The surface this nanobody covers is a stretch of beta sheet and an adjoining loop, carrying a mix of aromatic, aliphatic and polar side chains. It belongs to a DUF3168 domain-containing protein from Mycoplasmatota. Every structure and outcome here comes from prediction, and no binding has been measured.

Target: MGTKERLTYVYGLLNQVLPGHVHYALYVTDNAEPPFIVYQELSKNPKIYADDSYLVKQVTIQITLVTKTKDTTIESSLEEVLQNAGIDFRMISEYSVIDTGIYRVYEIKMEEIKNEQ

Starting nanobody: DVQLVESGGGSVQAGGSLRLSCAASGKTLRDYTVGWFRQAPGKEREGVAAGNFEAGRTYYADSVKGRFTVSLDNAENTVYLQMNSLKPEDTALYYCAAGMMAVLKGRIVPINAYWGQGTQVTVSS

Backbone model:
């Protein structure tokens, strides 16, 4: 699964949680109100090698849920969508931003398998 | 972890130009949103420019739009801030940050970012 296909797949999962409020990377808005989700692919790291080339990369994607106030219903919906998709995830921080809301940050790990003939 | 090192600061007369550099080790900057922030004495830190070069997206604060340009040299793993037509009010300690960022109501908000130690820019009239 290449980068475009992976990001499209993740978008589709997140869009189940907050339809129409999912954005990739640098999200620019004058008037957006929470809730919304921003996600970004942070890194690809080689994980498994064969004959001086790699077969599997580990991909880290950061997902940030922003809500005006603490909203455990949306949080549970997001976590359930990831769990049902079999995606390894971890909540790494949660904090308040003045005049914006609550930021809840997840990291997910996905693998990209390279086939060589 | 990402380690960021800014350079290129200095003193310049109003109307002049400087180019700041943000070099990274440990991680590839193309995979992050990279932002430039500045803080003058007695003022709150403000974001002036941000870019996500993989997504092809940039943003500039109104106070610097048209004068500042953010760019990436992927081969050198370095982000630049080109600052033209500098004004005394641009005097500040400039920081780069890498991570996730949003622009909310015209304000660049860093999310879980790594920060450099800063480089001083002084613009004399």
């Amino acid at each position: 699964m290449g980068t475009k296909e992976r990001l499209t797949y993740v978008y589709g999962l997140l869009n189940q949680v907050l339809p129409g409020h999912v954005h990739y990377a640098l999200y620019v808005t004058d008037n957006a109100e929470p809730p919304f989700i921003v996600y970004q692919e942070l890194s690809k790291n080689p994980k498994i090698y064969a004959d001086d080339s790699y077969l599997v990369k580990q991909v880290t994607i950061q997902i940030t849920l922003v809500t005006k106030t603490k909203d455990t219903t949306i949080e549970s919906s997001l976590e359930e969508v990831l769990q049902n998709a079999g995606i390894d995830f971890r909540m790494i921080s949660e904090y308040s931003v003045i005049d914006t809301g609550i930021y809840r940050v997840y990291e997910i790990k996905m693998e990209e398998i390279k086939n060589e003939q | 972890d990402v380690q960021l090192v800014e350079s290129g600061g200095g003193s310049v007369q109003a109307g002049g130009s400087l180019r700041l550099s943000c070099a990274a080790s440990g991680k590839t900057l193309r995979d992050y949103t990279v932002g430039w922030f500045r803080q003058a004495p007695g003022k709150e830190r403000e974001g002036v420019a941000a870019g996500n070069f993989e997504a092809g997206r940039t943003y500039y604060a109104d106070s610097v739009k048209g004068r500042f340009t953010v760019s990436l040299d992927n081969a050198e793993n370095t982000v630049y801030l080109q600052m033209n037509s500098l004004k005394p009010e641009d005097t500040a300690l400039y920081y780069c940050a890498a991570g996730m960022m949003a622009v909310l109501k015209g304000r660049i908000v860093p999310i879980n970012a790594y920060w450099g130690q800063g480089t001083q820019v002084t613009v004399s009239s």

Residues are numbered sequentially along each chain, not by an antibody scheme. Each mutant is compared with the parent, the best design so far.

Q: The starting nanobody has no reliable placement on the target. What comes of changing its threonine 33 (CDR1) to serine and arginine 57 (CDR2) to glutamate?

A: The pair is expected to help, and this mutant becomes the parent. Ser33 hydrogen-bonds to target Gln40, while Glu57 grazes target Leu26. A smaller hydroxyl side chain may fit better beside Gln40, but either substitution could be responsible.

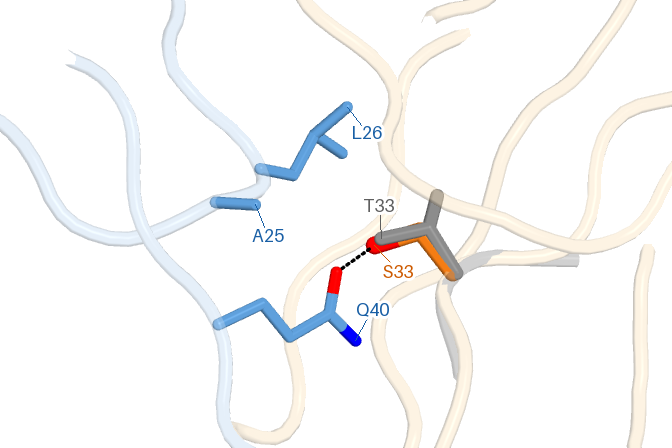
Threonine 33 to serine near target Ala25, Leu26 and Gln40, with the old side chain gray, the new one orange and target residues blue. Dashes in these pictures mark polar contacts in a single prediction; the text counts only contacts that most of the models share.

Q: Binder Ser33 bonds to target Gln40. Lys105 (CDR3) pairs backbones with target Thr29, rests against Asp30 and forms a salt bridge with Glu33. What if serine 33 goes to asparagine and lysine 105 to arginine?

A: This is expected to hurt, and the mutant cannot be placed with confidence. Both side chains grow, which may upset the polar contacts even though arginine keeps the charge.

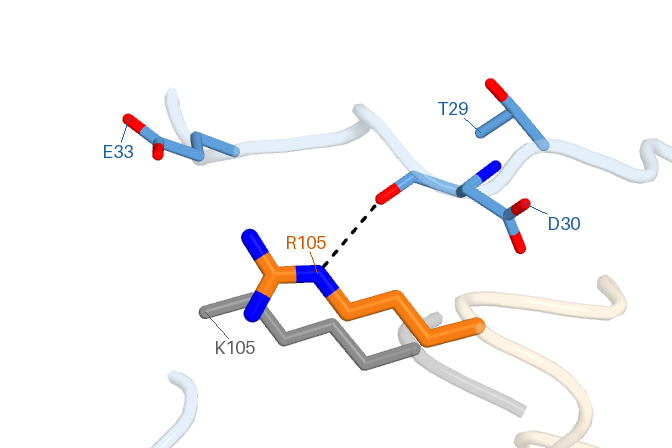
Lysine 105 to arginine, with target Thr29, Asp30 and Glu33.

Q: Binder Val103 (CDR3) makes backbone hydrogen bonds with target Tyr27 and Thr29 and leans on Val28. How does valine 103 to asparagine fare?

A: It is expected to hurt badly, leaving no dependable pose. Valine favors an extended backbone and offers Val28 a nonpolar partner, so asparagine probably undermines both the pairing and the packing.

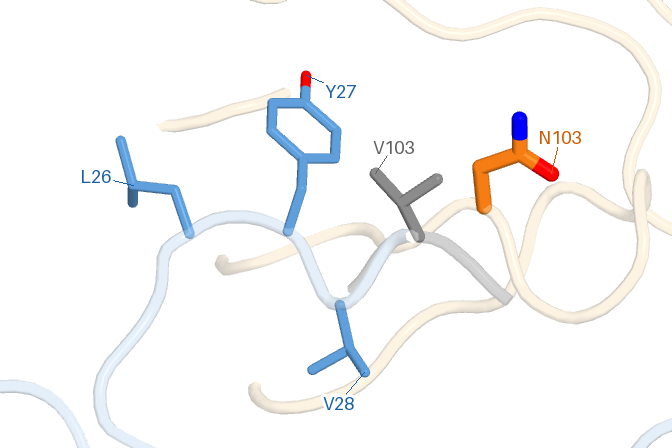
Valine 103 to asparagine, with target Leu26, Tyr27 and Val28.

Q: In CDR3, Met100 lies against target Ala25, Val38, Tyr39, Gln40 and Gln62, and Leu104 against Phe36. What about methionine 100 to phenylalanine with leucine 104 to methionine?

A: Together they are expected to hurt, and the placement becomes uncertain. Both positions stay hydrophobic, which suggests that shape matters at one or both.

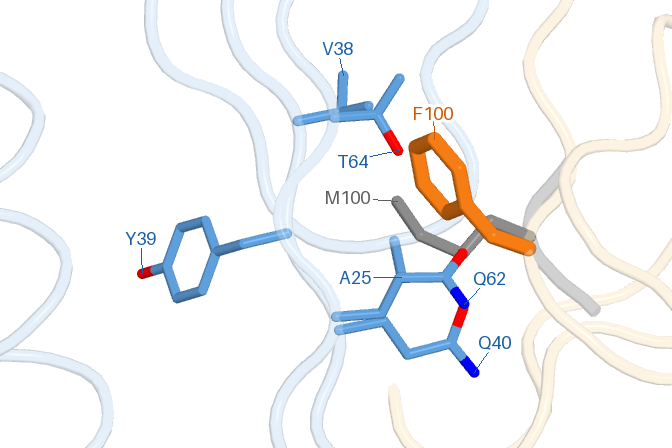
Methionine 100 to phenylalanine, with target Ala25, Val38, Tyr39, Gln40, Gln62 and Thr64.

Q: Binder Met101 (CDR3) only brushes target Ala25, Leu26 and Tyr27, while Leu104 meets Phe36. What follows from methionine 101 to leucine and leucine 104 to aspartate?

A: Expect this to hurt a great deal. No clear pose emerges. A carboxylate is a poor partner for the Phe36 ring, a plausible cause, though Leu101 may contribute.

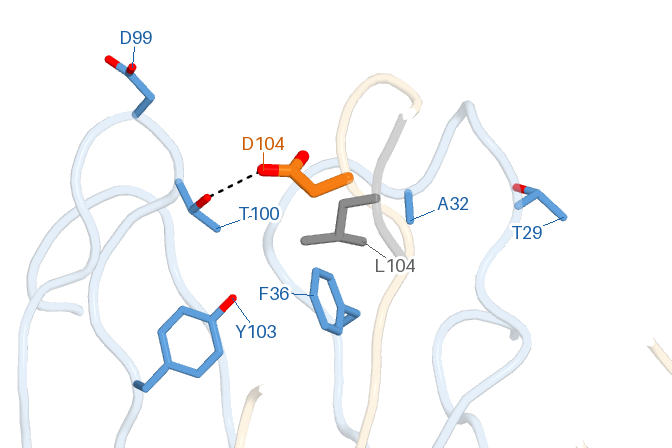
Leucine 104 to aspartate, with target Thr29, Ala32, Phe36, Asp99, Thr100 and Tyr103.

Q: Binder Ala50 (CDR2) sits against target Leu26, and Gly99 (CDR3) just reaches Gln40. What happens with alanine 50 to phenylalanine and glycine 99 to tyrosine?

A: The substitutions are expected to hurt severely, and the docking is no longer trustworthy. Rings replacing such small residues may crowd the interface or the nanobody's own loops.

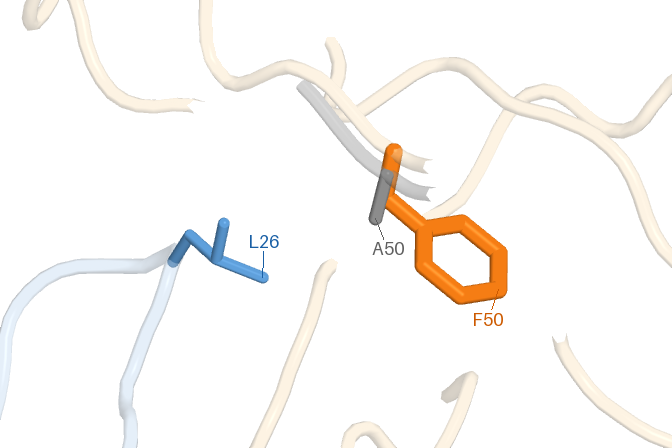
Alanine 50 to phenylalanine near target Leu26, with the mutant laid onto the parent's pose.

Q: Binder Asp31 (CDR1) hydrogen-bonds through its backbone to target Gln40 and contacts Leu42, and Leu104 lies on Phe36. How about aspartate 31 to isoleucine plus leucine 104 to phenylalanine?

A: This mutant, with substitutions expected to hurt greatly, finds no firm placement. Isoleucine might distort CDR1, or phenylalanine might fit poorly beside Phe36; the two effects cannot be separated.

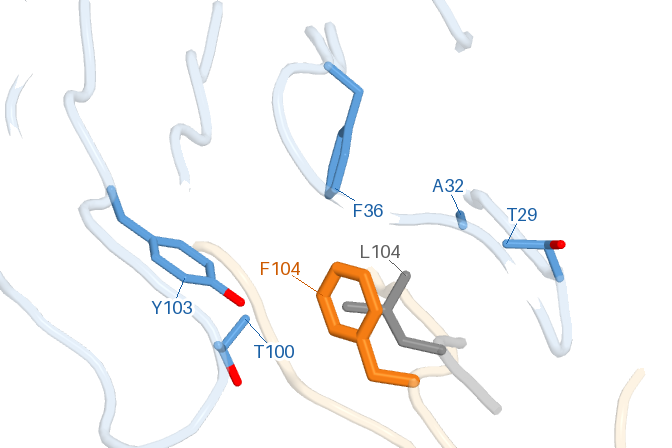
Leucine 104 to phenylalanine, with target Thr29, Ala32, Phe36, Thr100 and Tyr103.

Q: Binder Tyr59 (CDR2) covers target Val28. Asn112 (CDR3) hydrogen-bonds to target Gln62, bonds through its backbone to Tyr95 and touches Val105. What if tyrosine 59 and asparagine 112 both change to leucine?

A: That is expected to hurt substantially, with the pose left in doubt. Leucine lacks both tyrosine's broad face and asparagine's hydrogen-bonding amide, and either loss could matter.

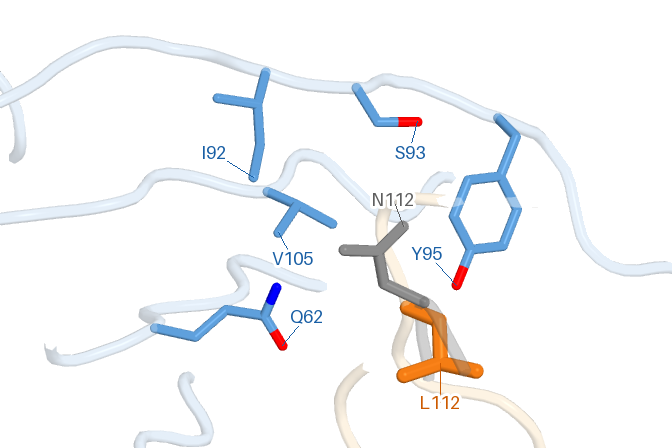
Asparagine 112 to leucine, with target Gln62, Ile92, Ser93, Tyr95 and Val105.

Q: Binder Met100 nestles among target Ala25, Val38, Tyr39, Gln40 and Gln62. What does methionine 100 to phenylalanine do alone?

A: Even alone it is expected to hurt, again without a credible pose. A flexible methionine can presumably follow this surface where a rigid ring cannot. This substitution could account for the earlier setback with leucine 104 to methionine.

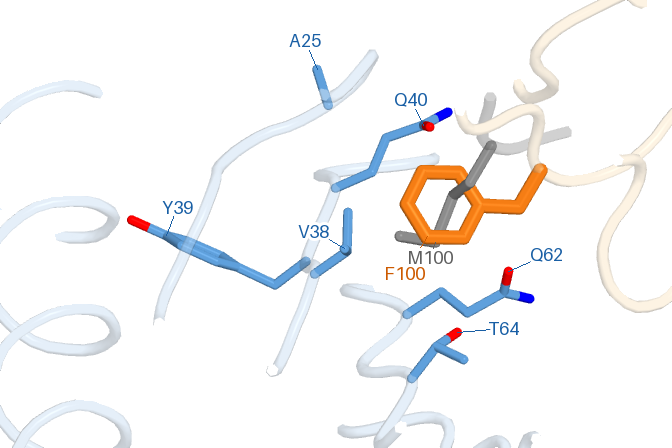
Methionine 100 to phenylalanine, with target Ala25, Val38, Tyr39, Gln40, Gln62 and Thr64.

Q: Binder Val103 pairs with the backbone of the target loop and touches Val28, while Gly106 (CDR3) skims Asp30. What of valine 103 to arginine with glycine 106 to aspartate?

A: The combination is expected to hurt heavily, and the placement is unreliable. Like asparagine, arginine removes a branched, nonpolar partner for Val28. Asp106 may also be repelled by target Asp30.

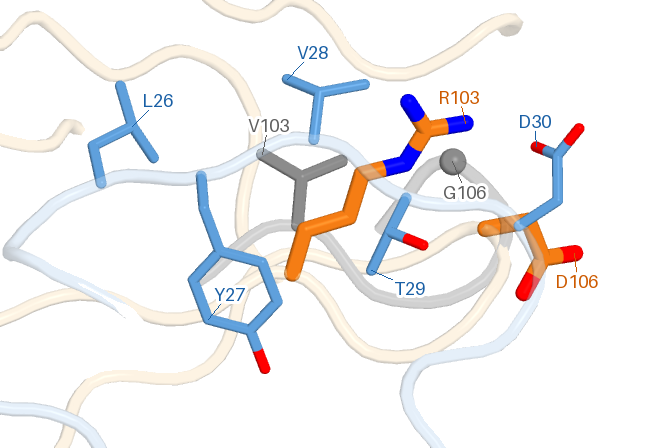
Valine 103 to arginine and glycine 106 to aspartate, with target Leu26, Tyr27, Val28, Thr29 and Asp30.

Q: Binder Ala102 (CDR3) makes only glancing contact with target Tyr27. What is the effect of alanine 102 to isoleucine?

A: It is expected to help greatly, giving a new parent. Ile102 fits against target Tyr27, Phe36 and Val38, apparently filling a hydrophobic hollow that alanine left open. The gain comes although binder Asn112 loses its backbone bond to target Tyr95.

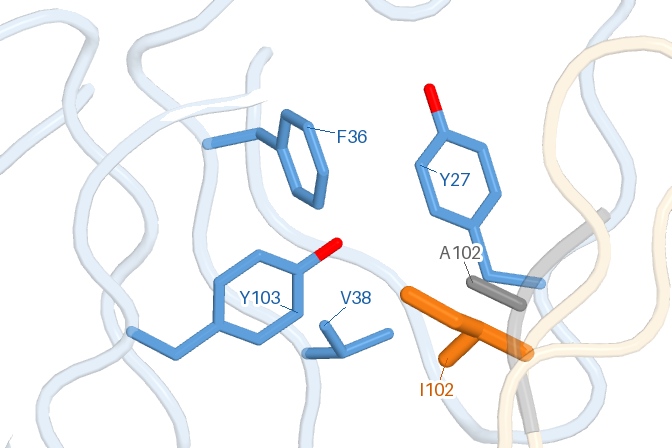
Alanine 102 to isoleucine, with target Tyr27, Phe36, Val38 and Tyr103.

Q: In this parent, Ser33 still hydrogen-bonds to target Gln40. How does serine 33 to isoleucine compare?

A: The swap is expected to hurt. Ile33 presses against target Leu26 and Gln40 but cannot make the hydrogen bond. Taken with the threonine and asparagine designs, this suggests the position prefers a side chain that is both small and polar.

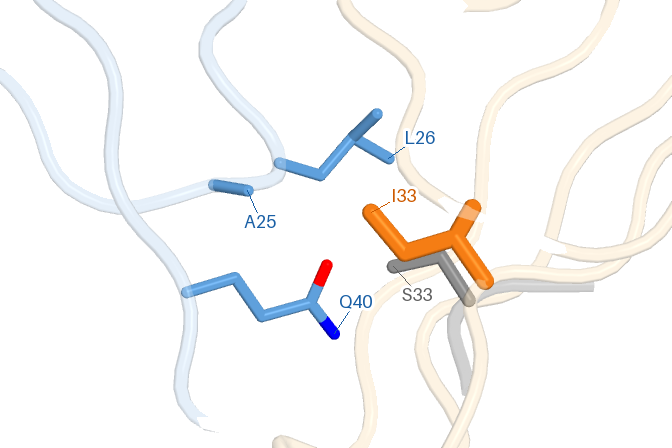
Serine 33 to isoleucine, with target Ala25, Leu26 and Gln40.

Q: Binder Met100 now spans target Val38, Tyr39, Gln40 and Gln62. What results from methionine 100 to asparagine?

A: Asparagine here is expected to hurt. It keeps only the Gln40 contact, and binder Asn52 loses its bond to the backbone of target Ala25. Binder Glu57, Gly99 and Leu104 gain contacts with target Leu26, Gln40 and Thr100, respectively, but these apparently cannot replace methionine's long nonpolar reach.

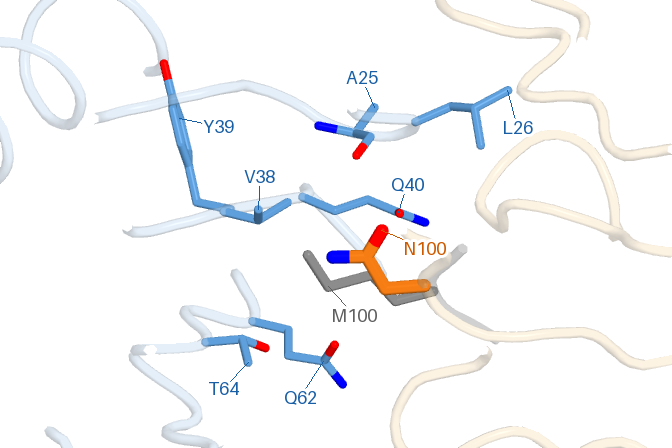
Methionine 100 to asparagine, with target Ala25, Leu26, Val38, Tyr39, Gln40, Gln62 and Thr64.

Q: Binder Glu54 (CDR2) has no persistent target contact, and Gly99 lightly touches target Gln40. What about glutamate 54 to aspartate with glycine 99 to asparagine?

A: These are expected to help, and both pass into the next parent. Asp54 also lacks lasting contact, Asn99 grazes target Gln40, Leu42 and Gln62, and binder Asn112 regains its backbone bond to Tyr95. Such modest changes do not clearly explain the gain or show which substitution earns it.

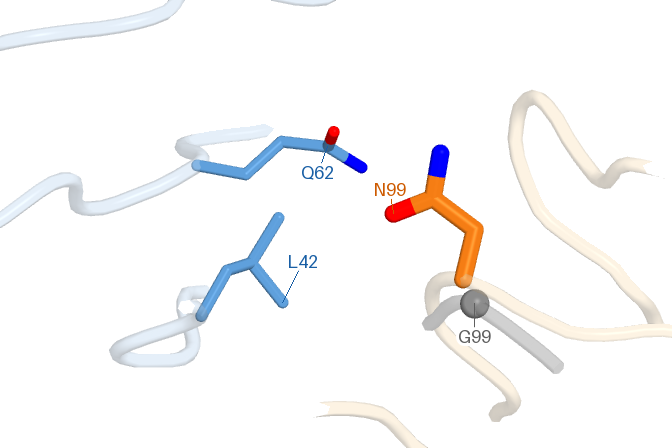
Glycine 99 to asparagine, with target Leu42 and Gln62.

Q: Binder Thr58 (CDR2) brushes target Leu26, and Met100 retains its contacts from Val38 to Gln62. What if threonine 58 changes to asparagine and methionine 100 to glutamine?

A: The pair is expected to hurt. Asn58 still brushes Leu26, while Gln100 trades methionine's packing for a hydrogen bond to target Thr64. Binder Ile102 shifts from target Tyr27 to Thr64, and binder Asn52 and Lys105 lose contacts with Ala25 and Asp30. Binder Leu104 and Arg107 newly reach target Thr100 and Ile98. Lost nonpolar packing is a likely cause, though Asn58 is not tested alone.

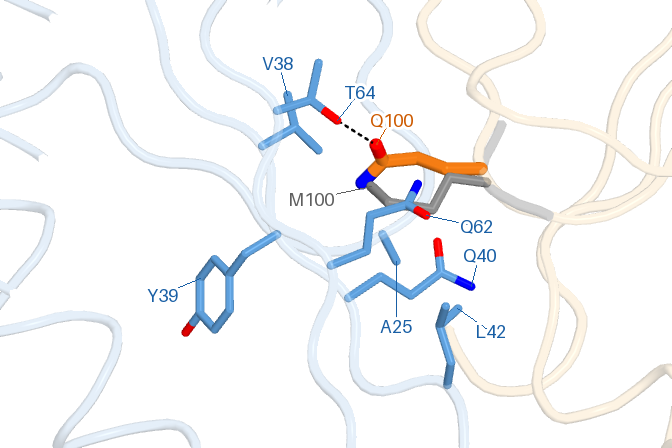
Methionine 100 to glutamine, with target Ala25, Val38, Tyr39, Gln40, Leu42, Gln62 and Thr64.

The best design carries Ser33, Asp54, Glu57, Asn99 and Ile102. It is predicted to be far better than the start, with a confidently modelled interface.

Final nanobody: DVQLVESGGGSVQAGGSLRLSCAASGKTLRDYSVGWFRQAPGKEREGVAAGNFDAGETYYADSVKGRFTVSLDNAENTVYLQMNSLKPEDTALYYCAANMMIVLKGRIVPINAYWGQGTQVTVSS

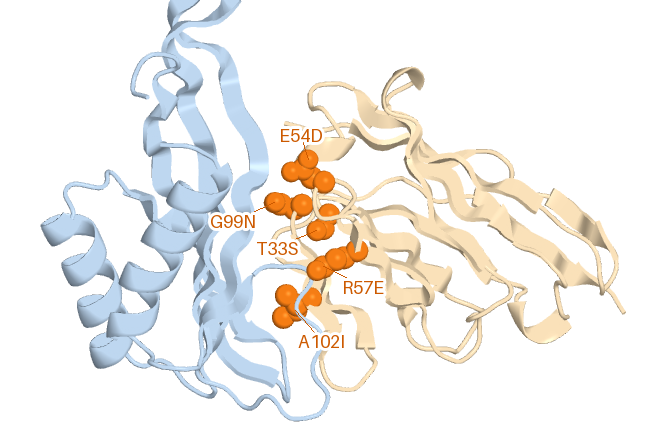
The final complex, with the target pale blue, the binder pale orange and side chains differing from the start as orange spheres.

For this target, the predictions favor an interface centered on a hydrophobic CDR3. It wants flexible methionine at binder position 100, across target Val38 to Gln40 and Gln62, and isoleucine at 102, against Tyr27, Phe36 and Val38. Valine at 103 meets Val28 and, with Lys105, pairs with the target loop's backbone. Leu104 covers Phe36, although its replacements are only tested in pairs.

Around this core, the favored design places small, polar Ser33 at target Gln40 and Tyr59 on Val28. Binder Asn52 and Glu57 bond to the backbone of target Ala25 and Leu26, and Asn112 bonds to target Ser93 and Tyr95. Binder Asp31 and Tyr32 cover target Leu42, while Val109 and Ile111 meet target Tyr103.

The predictions argue against a ring or an amide at binder position 100, polar residues at 103 and added bulk at 33. Less certainly, they also discourage charge at 104 and large aromatics at 50 and 99.